Tuning a nanobody against toxin Doc

The starting design is a nanobody that rests its CDR1 and CDR2 loops against helices of toxin Doc, while CDR3 reaches a neighboring loop. The binding changes described here, like the structures, come from a computer model's assessment of predicted interfaces and are not measurements.

The target sequence: MIGSKKEKSITQRRYSMEKFIVKRIIEIHDDIIKEYGGTSGLLTQGTLELLVYKVNREKDVFKQAALTLHTIAAQHPFFDGNKRTAFATAENILRDAGYYLHVDDDEVVNLMQKIAEYKCIVKTIEKWIREKAKATSGPIF

The starting nanobody: DVQLVESGGGLVQPGGSLRLSCAASESISSFYLMAWYRQGPGEQRELVAVITMFGYSNYADSVKGRFTISRDNAKNMVYLLMSNLRPEDTAVYYCNRPNSEPWGQGTQVTVSS

Predicted structure:
């Protein structure tokens, strides 16, 4: 009934976001593997659980996305597809807050490679996200 | 370089609809953003709609609720469904990736009574 602005109840939203984020990350990864190939598999569930805990305690959506990019791309919780999964998950967080990233392919590839090589810290990623994020103009179905 | 061929434009009355197509010469499945731009007479090219490789779309305020962007990675196609067209939508429409060259020829959309 109360779906006019896609908001869930506060209680449902808090609980769903913690567990939904972990499950959603895995679902995103499954879609990534289905579309782009590679071996499906979660190597370290604890990495995702800690990420979800940190993200849910962080109020700044751009820092939430930066933590997500860094953790998944650098710590490799999946067998394959970590860079794509990291980026898709960060985009999902930003989309829920009304943003998308306006970036070209070279910018994405270069950033994700630096993260995977441990050459880019969370603060630098957050700055990059703030510079590239654009607010959406509202929903379209 | 990826070549992009826009089509589907034409002359249409206000309130009408058109579906624009963009055919890419290479696979688009790995391209993060695909977008439609338009350039009206005497104006700069402006972003109209964008769609990510993950299916999230966004629109300029002037077209929101009337236009729908979509992509078909299997067919290497990007589409723009335009509904309830207005005279101010008259422009040459282009598809591309951000910061990418070259641009295609575009497809002319003319909305007039």
């Amino acid at each position: 009934m109360i779906g006019s602005k896609k908001e869930k109840s506060i209680t449902q939203r808090r609980y769903s976001m913690e567990k939904f984020i972990v499950k959603r990350i895995i679902e995103i990864h499954d879609d990534i593997i289905k579309e782009y190939g590679g071996t499906s598999g979660l190597l370290t569930q604890g990495t995702l659980e800690l990420l979800v805990y940190k993200v849910n305690r962080e109020k700044d959506v751009f820092k939430q996305a930066a933590l997500t990019l860094h953790t998944i791309a650098a710590q490799h919780p999946f067998f394959d597809g970590n860079k794509r999964t990291a980026f898709a998950t960060a985009e999902n967080i930003l989309r829920d807050a009304g943003y998308y990233l306006h970036v070209d392919d070279d910018e994405v590839v270069n950033l994700m490679q630096k993260i995977a090589e441990y050459k880019c810290i969370v603060k630098t990623i957050e700055k990059w996200i703030r510079e590239k994020a654009k607010a959406t103009s509202g929903p379209i179905f | 370089d990826v070549q992009l061929v826009e089509s589907g434009g034409g002359l249409v009355q206000p309130g009408g609809s058109l579906r624009l197509s963009c055919a890419a010469s290479e696979s688009i499945s790995s391209f993060y953003l695909m977008a439609w731009y338009r350039q009206g007479p005497g104006e700069q090219r402006e972003l109209v709609a964008v769609i990510t490789m993950f299916g999230y779309s966004n629109y300029a305020d002037s077209v929101k609720g009337r236009f729908t962007i979509s992509r078909d990675n299997a067919k290497n196609m990007v589409y723009l469904l335009m509904s309830n067209l207005r005279p101010e939508d008259t422009a040459v429409y282009y598809c591309n990736r951000p910061n990418s060259e070259p641009w295609g020829q575009g497809t002319q959309v003319t909305v007039s009574s």

Residues are numbered sequentially along each chain, not by an antibody scheme. The binder's Y32 and T52 hydrogen-bond to Doc's E91, and its F54 lies against Doc's I32, F87 and A88. In CDR3, R97 forms a salt bridge with Doc's D105. Each candidate is made from the best design so far, called the reference, and compared with it.

Q: What happens with L33I, in the binder's CDR1?

A: Predicted binding is weaker, so the starting design stays the reference. The leucine packs against Doc's H102, but with isoleucine the model finds no reliable pose. Isoleucine branches closer to the backbone, which may fit less well here.

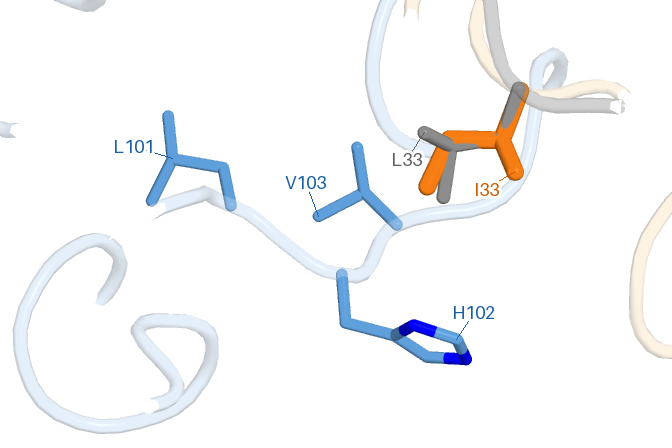
L33I near Doc's L101, H102 and V103, with the old side chain in gray, the new one in orange and target residues in blue. In every panel, a dashed line is a polar contact in that particular model; the description keeps to bonds found in a majority of the models.

Q: How do Y56V and S57T fare together in CDR2?

A: The modelled interaction gets stronger, and this candidate becomes the reference. Valine keeps the tyrosine's packing against Doc's E91 and R95 but gives up its hydrogen bond to N92. Position 57 only grazes R95, before and after.

The nanobody also shifts. Its L33 moves from Doc's H102 to Y100, and framework L47 settles against Doc's Y100 and T136. The binder's S29 loses its backbone hydrogen bond to Doc's Y36, and M53 stops packing there. A smaller residue at 56 may allow this reseating, though neither mutation is tested alone.

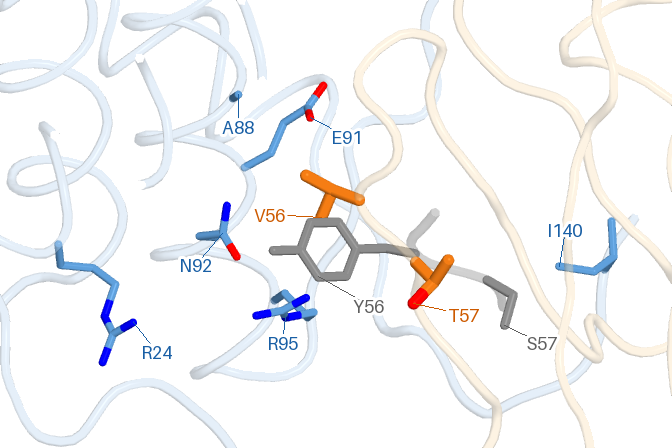
Y56V and S57T, with Doc's A88, E91, N92 and R95.

Q: What about S30R in CDR1 with V56T in CDR2?

A: The pair is predicted to be very damaging and is dropped. No trustworthy pose emerges. Serine 30 only brushes Doc's D105, so an arginine could in principle reach for that acid. Threonine, meanwhile, puts a hydroxyl where valine packs against Doc's E91 and R95. Either change could be responsible.

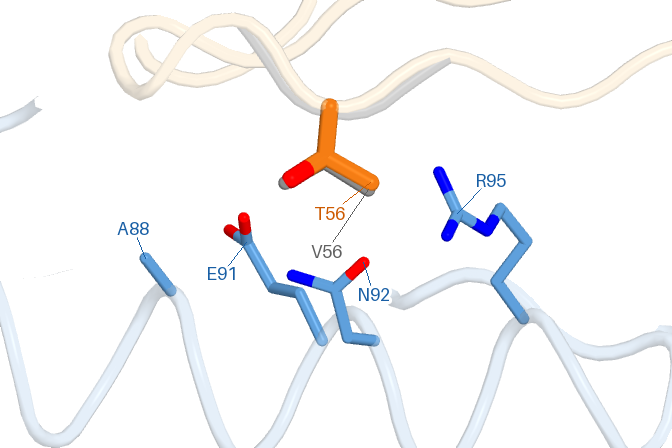
V56T laid onto the earlier pose, beside Doc's A88, E91, N92 and R95.

Q: What comes of F31R in CDR1 with N99G in CDR3?

A: This candidate is far inferior by the score, and the reference stands. The binder's F31 has only a glancing contact with Doc's D105, while its N99 hydrogen-bonds to D104. Glycine removes that side chain and may loosen the loop. Without a dependable pose, the two effects cannot be separated.

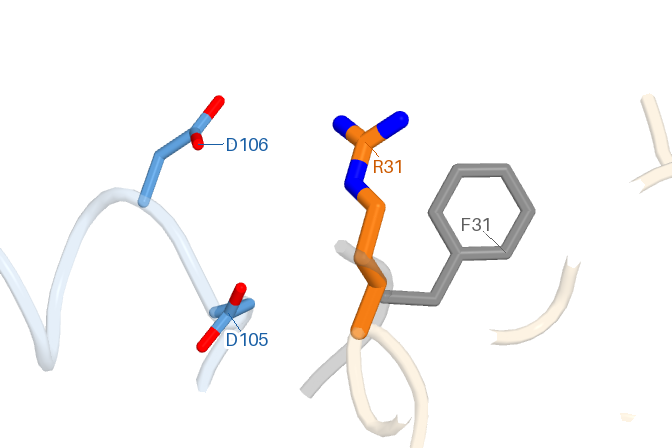
F31R near Doc's D105 and D106.

Q: How does L33I do now that the nanobody has shifted?

A: The modelled interaction gets weaker, so leucine stays. Isoleucine still packs against Doc's Y100, and the binder's D61 gains a hydrogen bond to S137. However, the binder's F54 loses contact with Doc's Y36, and its N99 loses the bond to D104. The altered branching seems to disturb contacts some distance away.

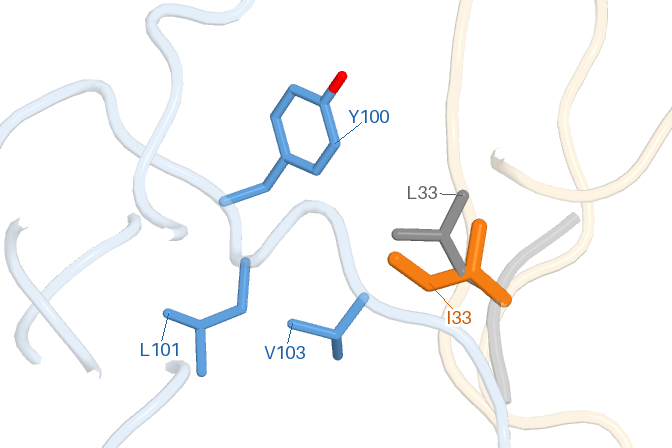
L33I beside Doc's Y100, L101 and V103.

Q: What does T57I do in CDR2?

A: The mutation is predicted to be advantageous and joins the reference. Threonine and isoleucine both just skim Doc's R95, so the contacts do not explain the gain.

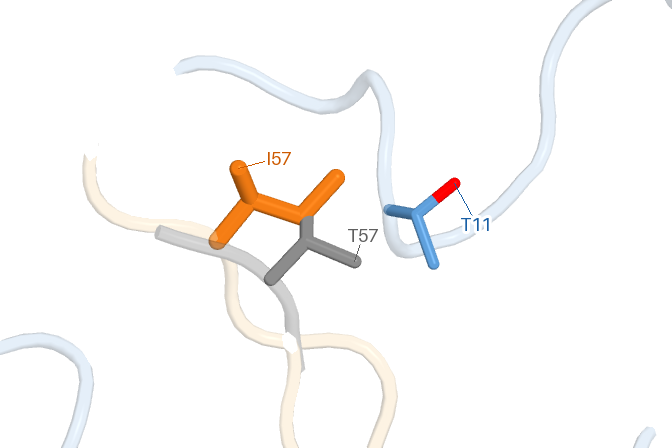
T57I with Doc's T11.

Q: How does the CDR2 pair N58I and Y59G fare?

A: Predicted binding is much weaker, and neither is kept. Isoleucine retains the asparagine's packing on Doc's Y100 and T136 but loses R95. Glycine gives up the tyrosine's light touch on T136. The pose moves, taking the binder's L33 and L47 off Doc's Y100 and its Q44 off F141. Losing the tyrosine ring might also undermine the support for CDR2, although either mutation could drive the shift.

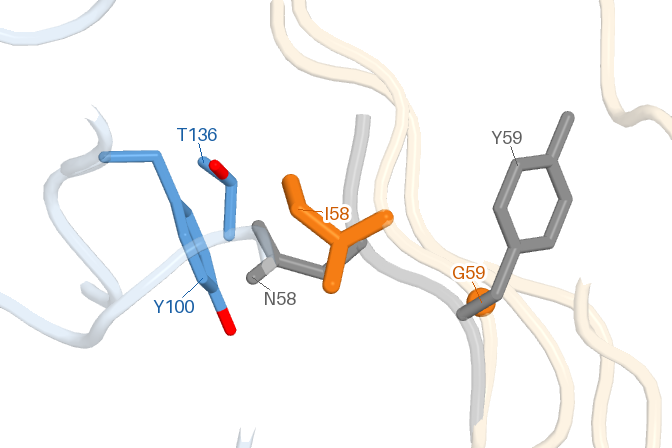
N58I and Y59G near Doc's Y100 and T136, with the old binder laid onto the new pose.

Q: What happens with L33D in CDR1 and F54M in CDR2?

A: By the model, this candidate is much less likely to bind, so it is set aside. No convincing pose is found. Aspartate brings a charge to where leucine meets Doc's Y100. Methionine replaces a rigid ring, seated among Doc's I32, R84, F87 and A88, with a flexible chain. Both plausibly harm the packing.

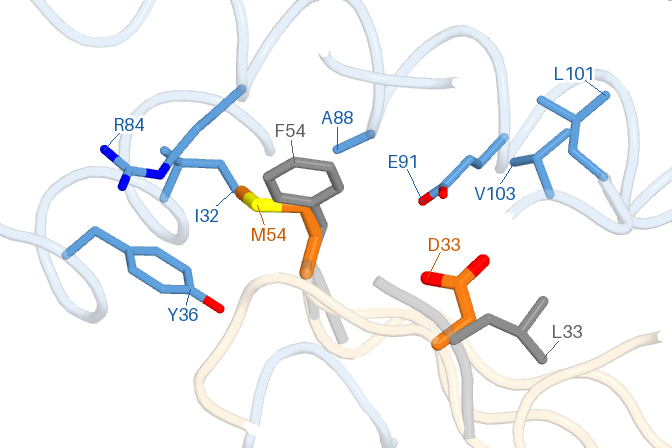
L33D and F54M laid onto the earlier pose, with Doc's I32, R84, A88, L101 and V103.

Q: What about V56Q in CDR2 with P98Y in CDR3?

A: The modelled interaction gets far weaker, leaving the reference as it is. Glutamine is longer and more polar than the valine lying against Doc's E91 and R95. Tyrosine is much bulkier than the proline against Doc's H102, V103 and D104. Crowding at either site is possible, but the pose is too uncertain to tell.

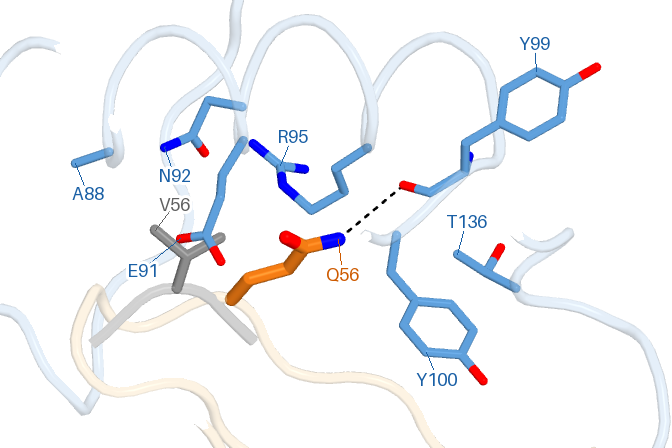
V56Q near Doc's A88, E91, N92 and R95.

Q: What does T52V do in CDR2?

A: It is predicted to be severely damaging, and threonine is retained. The threonine both packs against Doc's E91 and hydrogen-bonds to it. Valine has nearly the same shape but no hydroxyl, and it yields no credible pose. That points to the hydrogen bond as an important anchor.

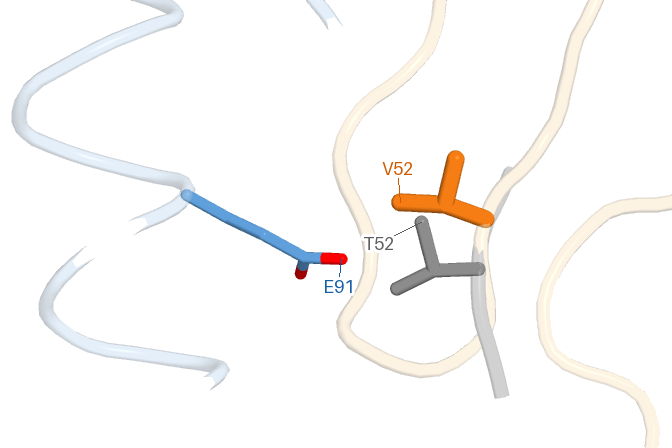
T52V beside Doc's E91.

Q: How does F54T fare in CDR2?

A: Predicted binding falls sharply, so phenylalanine stays. Its ring covers Doc's I32, F87 and A88 and lies against R84. Threonine is probably too short and polar to fill that space, and the model cannot place the nanobody with confidence.

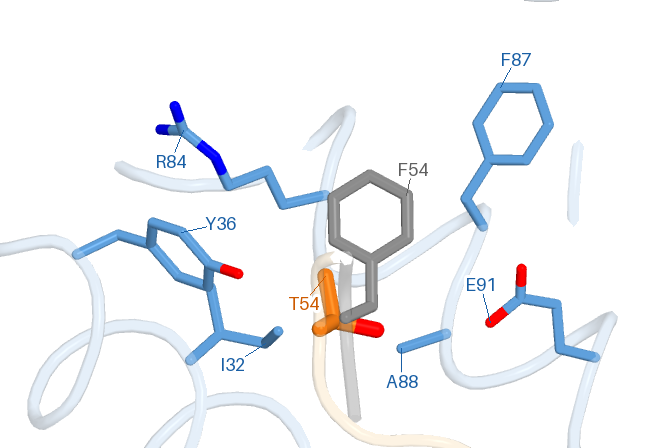
F54T laid onto the earlier pose, among Doc's I32, R84, F87 and A88.

Q: And F54T together with G55T?

A: This pair is also far inferior by the score and is discarded. The binder's G55 has no lasting contact with Doc, and a side chain there does not restore a reliable pose. Losing the ring at 54 could account for the whole result, so it says little about position 55.

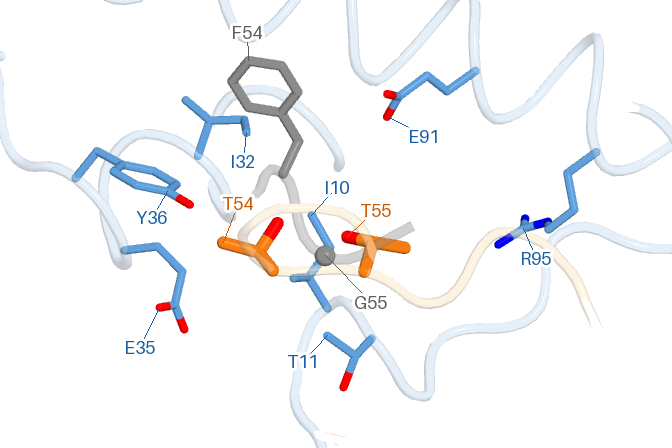
F54T and G55T laid onto the earlier pose, near Doc's I32, Y36, E91 and R95.

Q: What comes of F31L in CDR1?

A: It is predicted to be tolerated, with essentially no change, and the reference keeps F31. Both side chains merely brush Doc's D105, which suggests that the ring adds little at this edge of the interface.

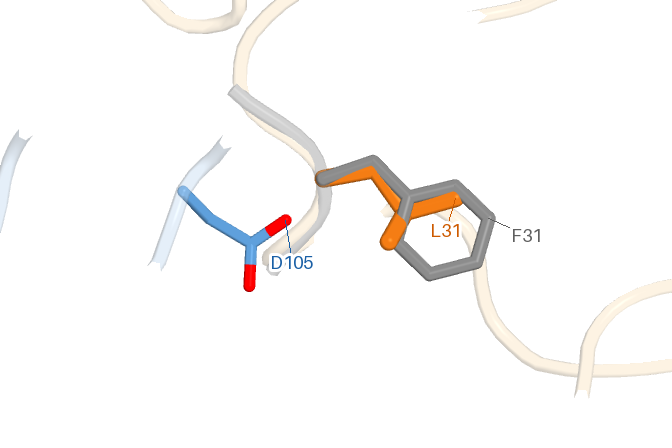
F31L beside Doc's D105.

Q: What happens with M53N and F54Y in CDR2?

A: The model makes this candidate much less likely to bind, and it is not adopted. No firm pose results. The binder's M53 hydrogen-bonds to Doc's Y36 through a backbone interaction, which asparagine could in principle keep. Tyrosine preserves the ring at 54 but may push a hydroxyl into the largely nonpolar patch around Doc's F87 and A88. Neither change is isolated.

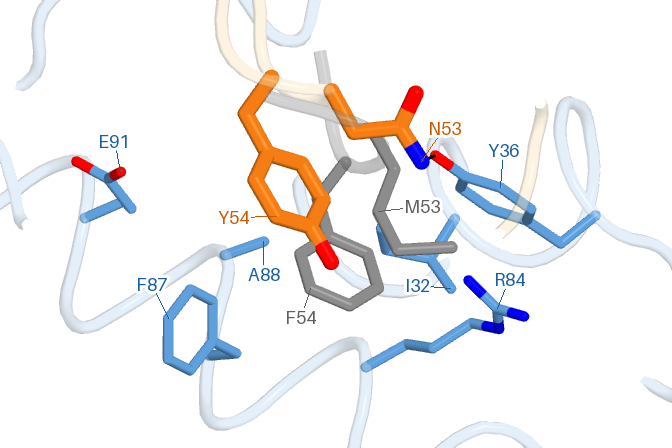
M53N and F54Y, with Doc's I32, Y36, R84, F87 and A88.

Q: How do F31Y and Y32L do in CDR1?

A: Predicted binding is far weaker, and the reference holds. The binder's F31 hardly meets Doc, but its Y32 hydrogen-bonds to E91, packs against V103 and V108, and makes a backbone hydrogen bond with D105. Leucine has neither the reach nor the hydroxyl, making it the likelier cause, though there is no dependable pose to check.

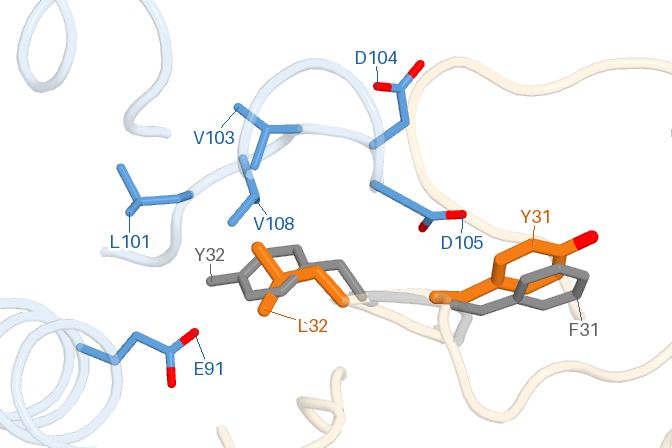
F31Y and Y32L laid onto the earlier pose, near Doc's E91, V103, D105 and V108.

Q: What about Y32N in CDR1 with F54W in CDR2?

A: The combination is predicted to be highly damaging and goes no further. The model settles on no clear pose. Asparagine is probably too short to span Doc's E91, V103 and V108 as tyrosine does. Tryptophan may be too large for the space beside Doc's R84 and F87.

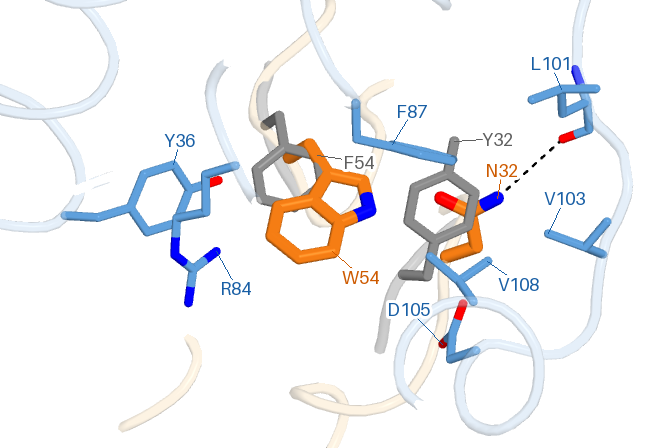
Y32N and F54W, with Doc's R84, F87, V103, D105 and V108.

Q: What does F54G do in CDR2?

A: The modelled interaction gets much weaker, so the mutation is dropped. Glycine leaves no side chain to pack against Doc's I32, R84, F87 and A88, and the pose becomes uncertain. Together with F54T, this suggests that the patch needs filling.

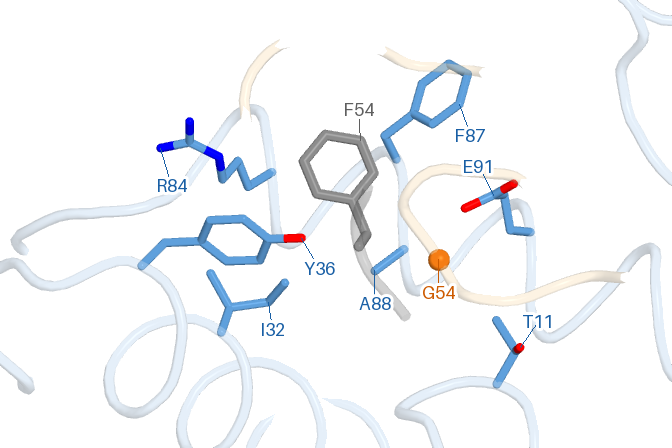
F54G among Doc's I32, R84, F87 and A88.

Q: How does P98L fare in CDR3?

A: It is superior by the score and becomes the reference. Leucine keeps the proline's packing on Doc's H102 and D104, loses V103, and adds a backbone hydrogen bond to H102. Unlike proline, leucine has a backbone NH and more freedom to adjust, either of which may help it meet this loop. Elsewhere, the binder's V56 gains contact with Doc's A88, while its N99 loses the hydrogen bond to D104.

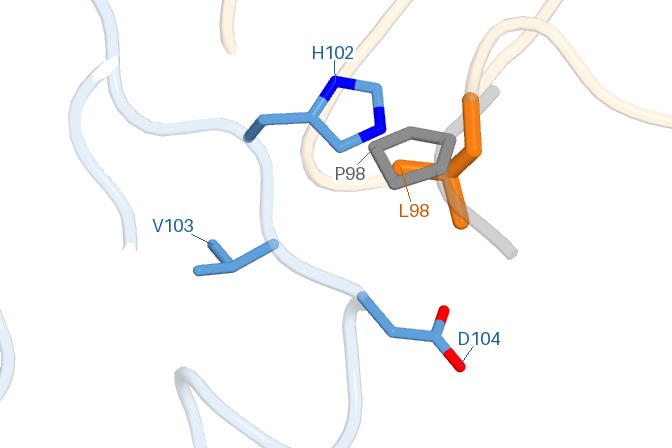
P98L beside Doc's H102, V103 and D104.

The best design overall carries Y56V, S57I (by way of threonine) and P98L. Its predicted binding is far stronger than that of the start, and its modelled interface is confident.

The final sequence: DVQLVESGGGLVQPGGSLRLSCAASESISSFYLMAWYRQGPGEQRELVAVITMFGVINYADSVKGRFTISRDNAKNMVYLLMSNLRPEDTAVYYCNRLNSEPWGQGTQVTVSS

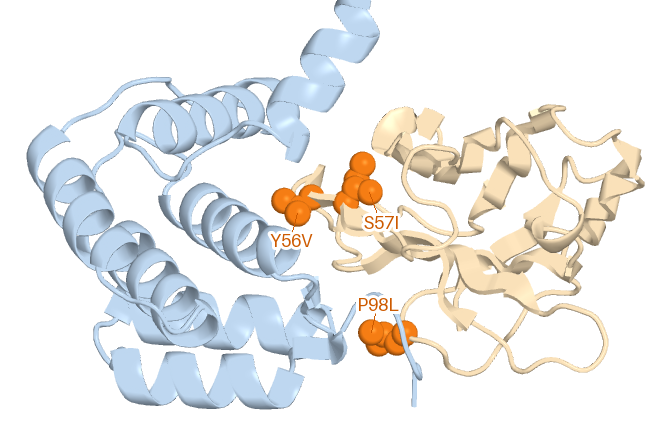
The whole final complex, with Doc in pale blue, the nanobody in pale orange and the side chains that differ from the start as orange spheres.

So what does Doc want from a binder? The predictions favor hydroxyl partners for its E91, supplied by the binder's T52 and Y32, with the tyrosine ring also covering Doc's F87, V103 and V108. They favor phenylalanine at binder position 54, against Doc's R84, F87 and A88. Around it, they favor a compact valine at 56, isoleucine at 57, and leucine at 33 against Doc's Y100, where the binder's L47, V50 and N58 also pack. In CDR3, leucine at 98 is preferred for Doc's H102, next to the untested R97, which pairs with Doc's D104 and D105.

The clearest things to avoid, by the model, are removing the hydroxyl at binder position 52, shrinking 54, and swapping leucine for isoleucine at 33. Replacing the binder's Y32, putting a polar residue in place of V56, or altering N58 and Y59 also looks risky, though that evidence comes only from paired mutations. Position 31 accepts leucine with no predicted gain.